The target was the phage tail assembly chaperone protein (E, or 41 or 14) from Thermoactinomycetaceae.

Target sequence: MANKQRGYVEVTLDRRRRLKFDLNALSELEGALGKPVTQLNDSTVGMQELRAMVWAGLLHEDPGLTLRDTGEIIELERIEAITEKVTEALLAAFPQGEGKNGKGGPTGTGRKPSASPSGRSA

Starting nanobody, numbered sequentially along the chain: DVQLVESGGGLVQPGGSLRLSCAASGRSVSSDVMGWFRQAPGKEREFVVAISSSGNTKDAVSLEGRFTISRDNAKNTVYLQINSLRPEDTAVYYCASTWPLLSLVYHKEHLYQYWGQGTLVTVSS

Co-folded model of the target and the binder:
């Protein structure tokens, strides 16, 4: 049974969409970036890079989508949330080490409290 | 797979300084974004500071620049320099690493793929 949680990350754009990076998506992304995806670690947000990431992540459900179309559905007031979701999806495409030093991970592994920072400690 | 081991925690007086180390093994982290997070007793874990592979840094504004990250790629190690320590800085400090991460989301802890076990810093009142 295809499970939406098994390789998809939901994001709110013009509607709720699903992001996924398979090899074809990663190949298209690197072509659009003109550089390997591992070089997306600058201290500033690149709008061309963000648009390319969202675009490539949508291709599995919308193969005719263009970069321009993608730019039209990214709302600037949601840019942090969109960046978070597309980054989450991109990272899911890379191997994860279960051998990390384990239980120091954030909020408990495999458990997503869905809630954004609730402000309880803030 | 990466393993991260923090060290350098301990008891310090208010106003003092401390340098934490995070030694990585298993592979090179020279292309990773590296970050420090902390969790005070009874509080949620919070972002402290991160550094890109090119050396650009971002810190939590509320920490007023008292926390400085640096990296030594030849030793596969990152450091956290903590200055002007306050009792509120008492926490377990965690080193974390991830692949590409746009600086806008460096503070999003769930995007970090590898974590250390933490080192305790206690600032006596």
């Amino acid at each position: 049974m295809a499970n939406k949680q098994r390789g998809y990350v939901e994001v709110t754009l013009d509607r709720r969409r699903r992001l996924k990076f398979d090899l074809n998506a990663l190949s298209e992304l690197e072509g659009a970036l003109g550089k390997p995806v591992t070089q997306l670690n600058d201290s500033t947000v690149g709008m061309q890079e963000l648009r390319a990431m969202v675009w490539a992540g949508l291709l599995h459900e919308d193969p005719g989508l263009t970069l321009r179309d993608t730019g039209e559905i990214i709302e600037l007031e949601r840019i942090e949330a969109i960046t978070e979701k597309v980054t989450e999806a991109l990272l899911a495409a890379f191997p994860q080490g279960e051998g990390k030093n384990g239980k120091g991970g954030p909020t408990g592994t495999g458990r997503k409290p869905s809630a954004s920072p609730s402000g309880r400690s803030a | 797979d990466v393993q991260l081991v923090e060290s350098g925690g301990g008891l310090v007086q208010p106003g003092g300084s401390l340098r934490l180390s995070c030694a990585a093994s298993g592979r090179s982290v020279s292309s990773d974004v590296m970050g420090w997070f902390r969790q005070a007793p009874g509080k949620e874990r919070e972002f402290v500071v991160a550094i890109s592979s090119s050396g650009n840094t971002k810190d939590a504004v509320s920490l007023e620049g008292r926390f400085t990250i640096s990296r030594d790629n030849a030793k596969n190690t990152v450091y956290l320099q903590i200055n002007s320590l306050r009792p509120e800085d008492t926490a377990v400090y965690y080193c974390a690493s991830t692949w590409p991460l746009l600086s806008l989301v460096y503070h999003k802890e769930h995007l970090y793929q590898y974590w250390g076990q933490g080192t305790l810093v206690t600032v006596s009142s």

Every structure and binding effect described here was computed, not measured.

## Variant 1: position 104

Serine in place of the binder's Leu104 left its predicted hold on the target looser. This CDR3 leucine had rested against the target's Ile79 and Thr83, whereas serine only grazed target Glu80, and the binder shifted. In this version of the loop, the lost nonpolar contact apparently went uncompensated. The starting sequence remained the working design.

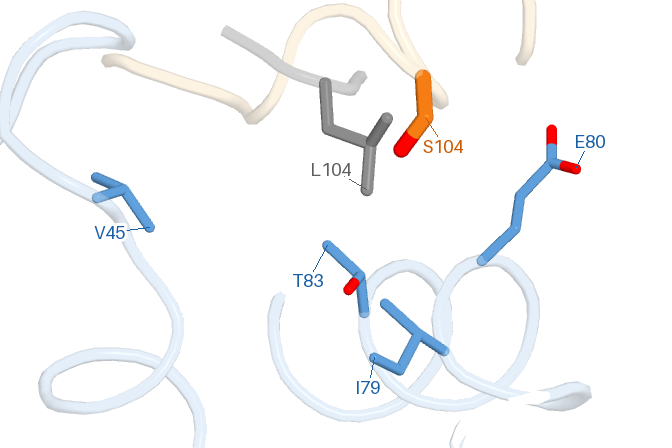
Serine (orange) in place of the binder's Leu104 (gray), with target Val45, Ile79, Glu80 and Thr83 (blue). In every panel, a dashed line is a polar contact in that particular model; the text counts only contacts that most of the models share.

## Variant 2: position 31

Taken on its own, glycine in place of the binder's Ser31 appeared about neutral for predicted binding. This CDR1 serine had no consistent partner, and glycine only brushed target Asn41, suggesting that little depended on this side chain. The edit was not kept.

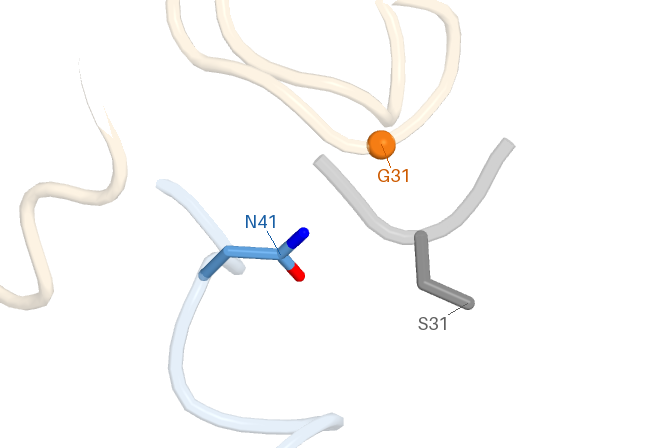
Glycine in place of Ser31, with target Asn41.

## Variant 3: positions 101, 102 and 103

Proline in place of Leu101, phenylalanine in place of Leu102 and threonine in place of Ser103, all in CDR3, were together predicted to strengthen binding. Phenylalanine kept leucine's contacts with target Val45, Met53 and Thr83 and also reached Leu50, plausibly filling that largely hydrophobic patch better. Binder positions 101 and 103 touched the target only lightly, before and after. This variant could not apportion the credit, and all three edits entered the working design.

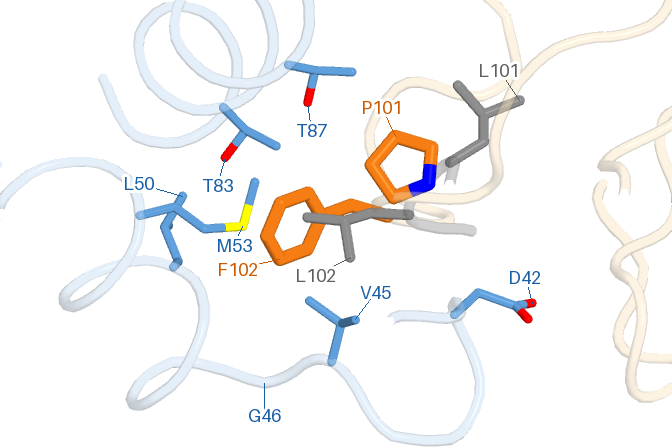
Phenylalanine in place of Leu102 and proline in place of Leu101, with target residues including Asp42, Val45, Leu50, Met53 and Thr83.

## Variant 4: position 111

The edit evaluated was arginine in place of CDR3's Leu111, and the result was a far looser predicted binder. Leucine had lain against Thr87, Glu88 and Leu91 on a target helix. With arginine, the binder could not be placed reliably. A long, charged side chain probably suited this partly nonpolar surface poorly, despite the nearby glutamate. Leucine stayed.

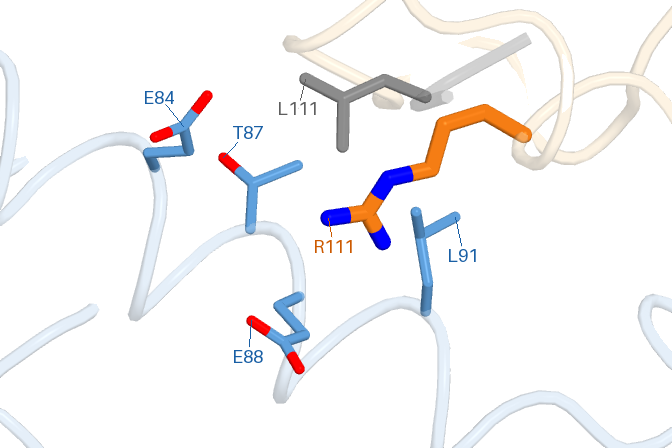
Arginine in place of Leu111, with target Glu84, Thr87, Glu88 and Leu91.

## Variant 5: position 104

Serine in place of Leu104, now in the edited CDR3, left the predicted hold tighter than the working design's. Here leucine had lain against target Ile79 and Glu80, rather than Ile79 and Thr83. Serine made only glancing contacts, but the binder moved, bringing its Trp99 onto target Thr38 and its Pro100 onto target Leu91, while its Lys108 lost a salt bridge to target Glu80.

The edit that had hurt in variant 1 was therefore kept. The neighboring edits may have let the loop settle better around a small residue.

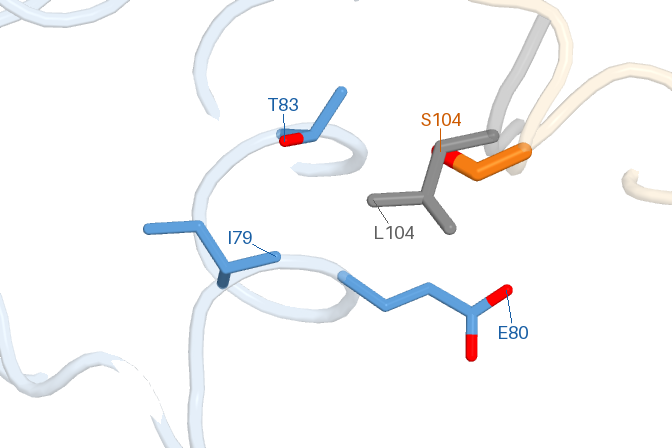
Serine in place of Leu104, with target Ile79, Glu80 and Thr83.

## Variant 6: positions 53, 103 and 110

Taken together, tyrosine in place of Ser53, isoleucine in place of Thr103 and tyrosine in place of His110 appeared to disfavor modelled binding strongly. In CDR2, Tyr53 made fuller contact with target Asn41. In CDR3, Tyr110 kept the hydrogen bond to target Glu84 and added one to Glu88, while Ile103 lost threonine's contact with target Asp42. That loss may have mattered, but the contacts did not readily explain so large a decline. None of the edits was kept.

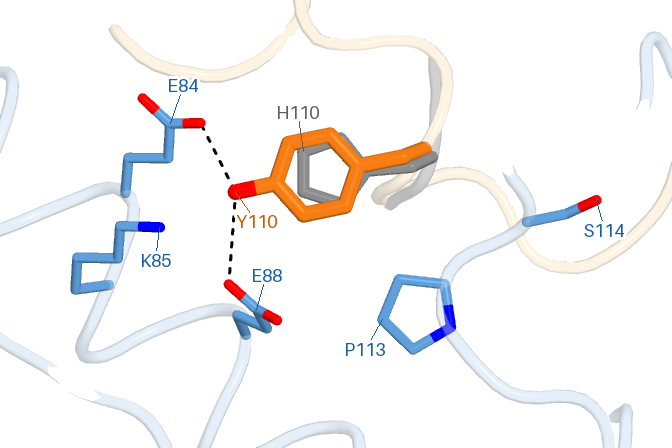
Tyrosine in place of His110, with target residues including Glu84 and Glu88, and the old binder laid onto the new pose.

## Variant 7: positions 104, 111 and 114

Aspartate in place of Ser104, phenylalanine in place of Leu111 and glutamine in place of Tyr114, all in CDR3, were predicted to weaken binding greatly. Aspartate put a negative charge near target Glu80, phenylalanine extended leucine's footprint to target Glu84, and glutamine still met target Gln96. Meanwhile, the binder's His110 lost its hydrogen bond to target Glu84, and its Val105 left target Thr83. Charge repulsion and crowding along the helix were both plausible causes. The working design was unchanged.

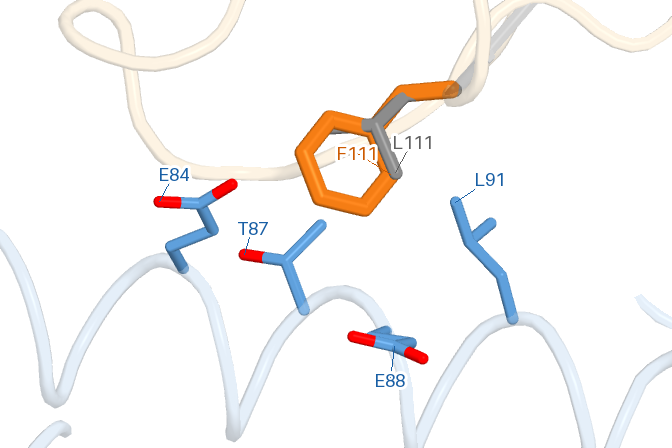
Phenylalanine in place of Leu111, with target Glu84, Thr87, Glu88 and Leu91, and the old binder laid onto the new pose.

## Variant 8: position 100

Here the edit was serine in place of CDR3's Pro100, and it gave a tighter predicted binder. Proline had sat against target Thr87 and Leu91, while serine only skimmed Thr87. As the binder shifted, its Ser54 gained a hydrogen bond to target Ser43, although its Ser52 and Trp99 lost packing against target Asp42 and Phe94, respectively. Removing proline's backbone constraint may have allowed a better overall fit. Serine was carried forward.

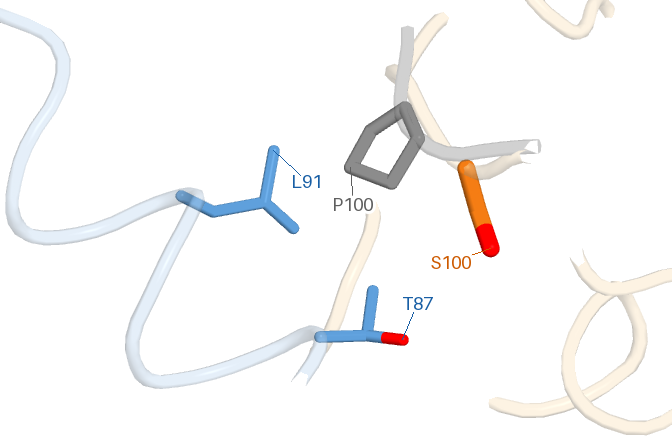
Serine in place of Pro100, with target Thr87 and Leu91.

## Variant 9: position 105

Threonine in place of CDR3's Val105 left the computed hold tighter. Threonine, similar in shape but with a hydroxyl replacing a methyl, stayed against target Thr83 and gave up Glu84. Elsewhere, the binder's Phe102 reached target Val86, its Ser104 hydrogen-bonded to target Thr83, and its Asn56 met target Asp42. The benefit probably came through this repositioning. The edit joined the working design.

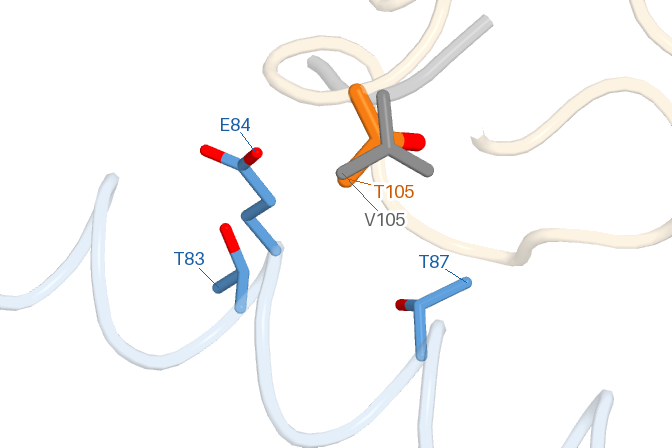
Threonine in place of Val105, with target Thr83, Glu84 and Thr87.

## Variant 10: position 102

On its own, leucine in place of CDR3's Phe102 appeared strongly unfavorable for predicted binding. The ring had spanned target Val45, Leu50, Met53, Thr83 and Val86, of which leucine retained only Thr83. The binder's Ser104 also lost its hydrogen bond to that threonine. This reversal isolated an edit from variant 3 and suggested that the hydrophobic patch favored the larger, aromatic side chain. Phenylalanine stayed.

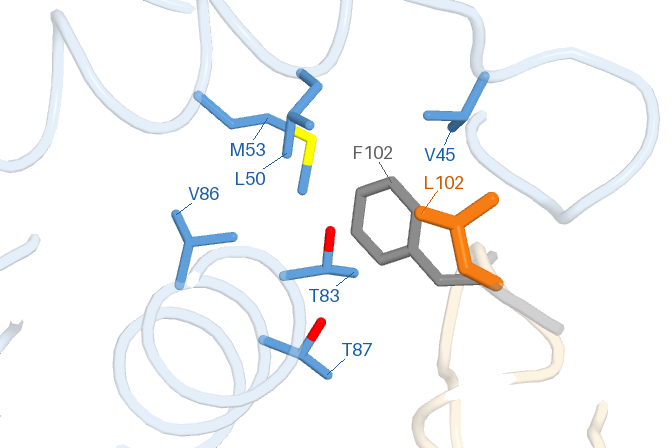
Leucine in place of Phe102, with target Val45, Leu50, Met53, Thr83, Val86 and Thr87.

## Variant 11: position 106

Valine in place of CDR3's Tyr106 was predicted to weaken binding. Tyrosine had leaned on target Asp42 and hydrogen-bonded to it, whereas valine found no lasting partner, probably for lack of both reach and a hydroxyl. The binder's Ser54, Asn56 and Phe102 also lost contacts as the pose changed. Tyrosine was retained.

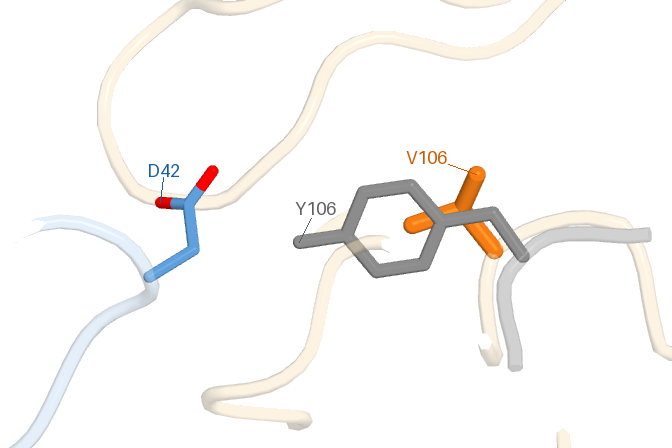
Valine in place of Tyr106, with target Asp42.

## Variant 12: position 101

The edit under review was leucine in place of CDR3's Pro101, and the result was a looser predicted binder. Leucine kept proline's contacts with target Leu40, Asn41 and Val45 and added Met53. However, the binder's Trp99 came away from target Val37 and Thr38, and its Phe102 from target Val86. Proline may have shaped the loop to seat these aromatic neighbors, and it stayed.

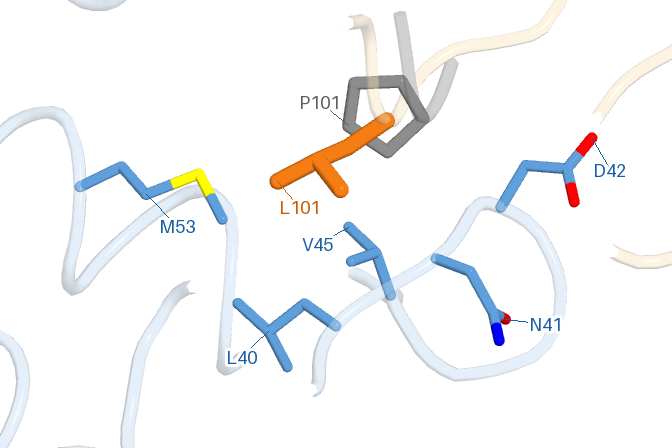
Leucine in place of Pro101, with target Leu40, Asn41, Asp42, Val45 and Met53.

## Variant 13: positions 104, 111 and 112

Aspartate in place of Ser104, phenylalanine in place of Leu111 and leucine in place of Tyr112, all in CDR3, left the predicted hold far looser. No trustworthy pose emerged. Serine had hydrogen-bonded to target Thr83 beside Glu80, and Leu111 had fitted against the same helix, while Tyr112 had scarcely reached target Gly104. The edits shared with variant 7 were the likelier causes, though neither was isolated. All three were dropped.

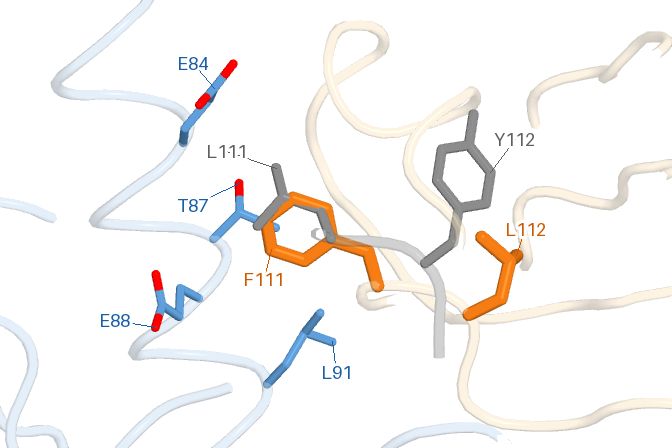
Phenylalanine in place of Leu111 and leucine in place of Tyr112, with target Glu84, Thr87, Glu88 and Leu91.

## Variant 14: position 56

By itself, tyrosine in place of CDR2's Asn56 appeared roughly neutral for computed binding. Asparagine's hydrogen bond to target Asp42 gave way to a faint contact, and the binder's Tyr106 and Trp115 left target Asp42 and Gly104, respectively. A new hydrogen bond from the binder's Trp99 to the backbone of target Leu40 may have offset these losses. The edit was not adopted.

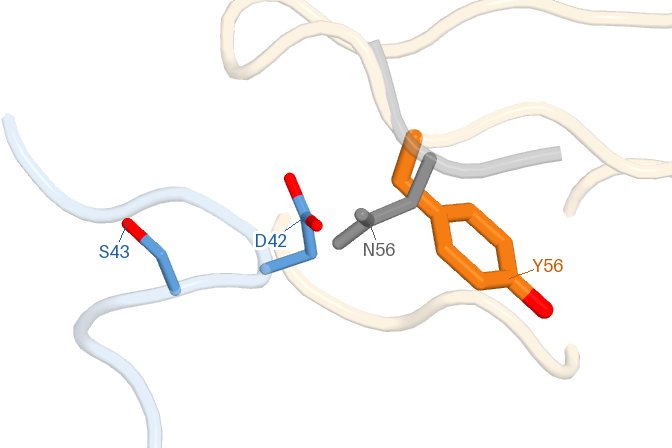
Tyrosine in place of Asn56, with target Asp42 and Ser43.

## Variant 15: positions 101, 111 and 114

Asparagine in place of Pro101, isoleucine in place of Leu111 and leucine in place of Tyr114, all in CDR3, were predicted to weaken binding sharply. The complex could not be modelled with confidence. The edits removed proline's rigid ring beside target Leu40 and Val45, changed the side-chain branching against target Leu91, and replaced the tyrosine that had hydrogen-bonded to target Gln96. Any of these could have contributed, and none was kept.

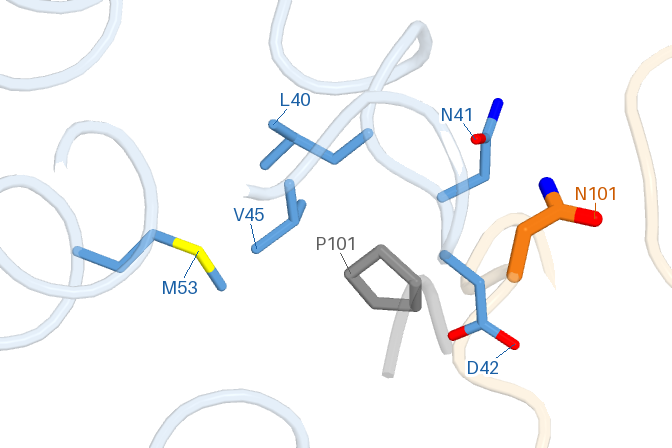
Asparagine in place of Pro101, with target Leu40, Asn41, Asp42, Val45 and Met53.

## The resulting design

The best design was variant 9, with a confidently modelled interface and far better predicted binding than the start. Its edits all lay in CDR3, giving Ser100, Pro101, Phe102, Thr103, Ser104 and Thr105.

Final sequence: DVQLVESGGGLVQPGGSLRLSCAASGRSVSSDVMGWFRQAPGKEREFVVAISSSGNTKDAVSLEGRFTISRDNAKNTVYLQINSLRPEDTAVYYCASTWSPFTSTYHKEHLYQYWGQGTLVTVSS

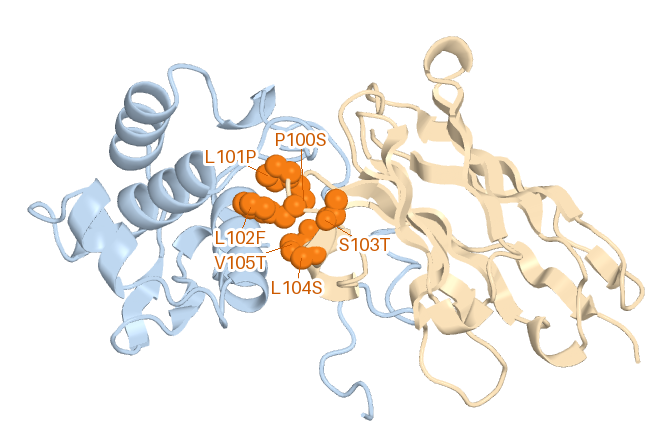
The whole final complex, with the target pale blue, the binder pale orange and side chains that differ from the start as orange spheres.

## What the predictions favored

The predictions favored a nonpolar CDR3 core: aromatic Phe102 in the target patch around Val45, Leu50 and Met53, rigid Pro101 beside it, and aliphatic Leu111 against target Thr87 and Leu91. The binder's Trp99 covered target Val37, Thr38, Leu90 and Leu91, though it was never varied.

Around that core, they favored small polar side chains at binder positions 100, 104 and 105, with Ser104 helping only after positions 101 to 103 had changed. They also favored a long hydrogen-bonding side chain, Tyr106, reaching target Asp42 alongside CDR2. The binder's Lys108 and His110 supplied polar partners for target Glu84.

They argued against shrinking binder positions 102 or 106, restoring leucine at 101, or placing arginine at 111. Aspartate at 104 and phenylalanine or isoleucine at 111 also looked best avoided, although these appeared only in combination with other edits.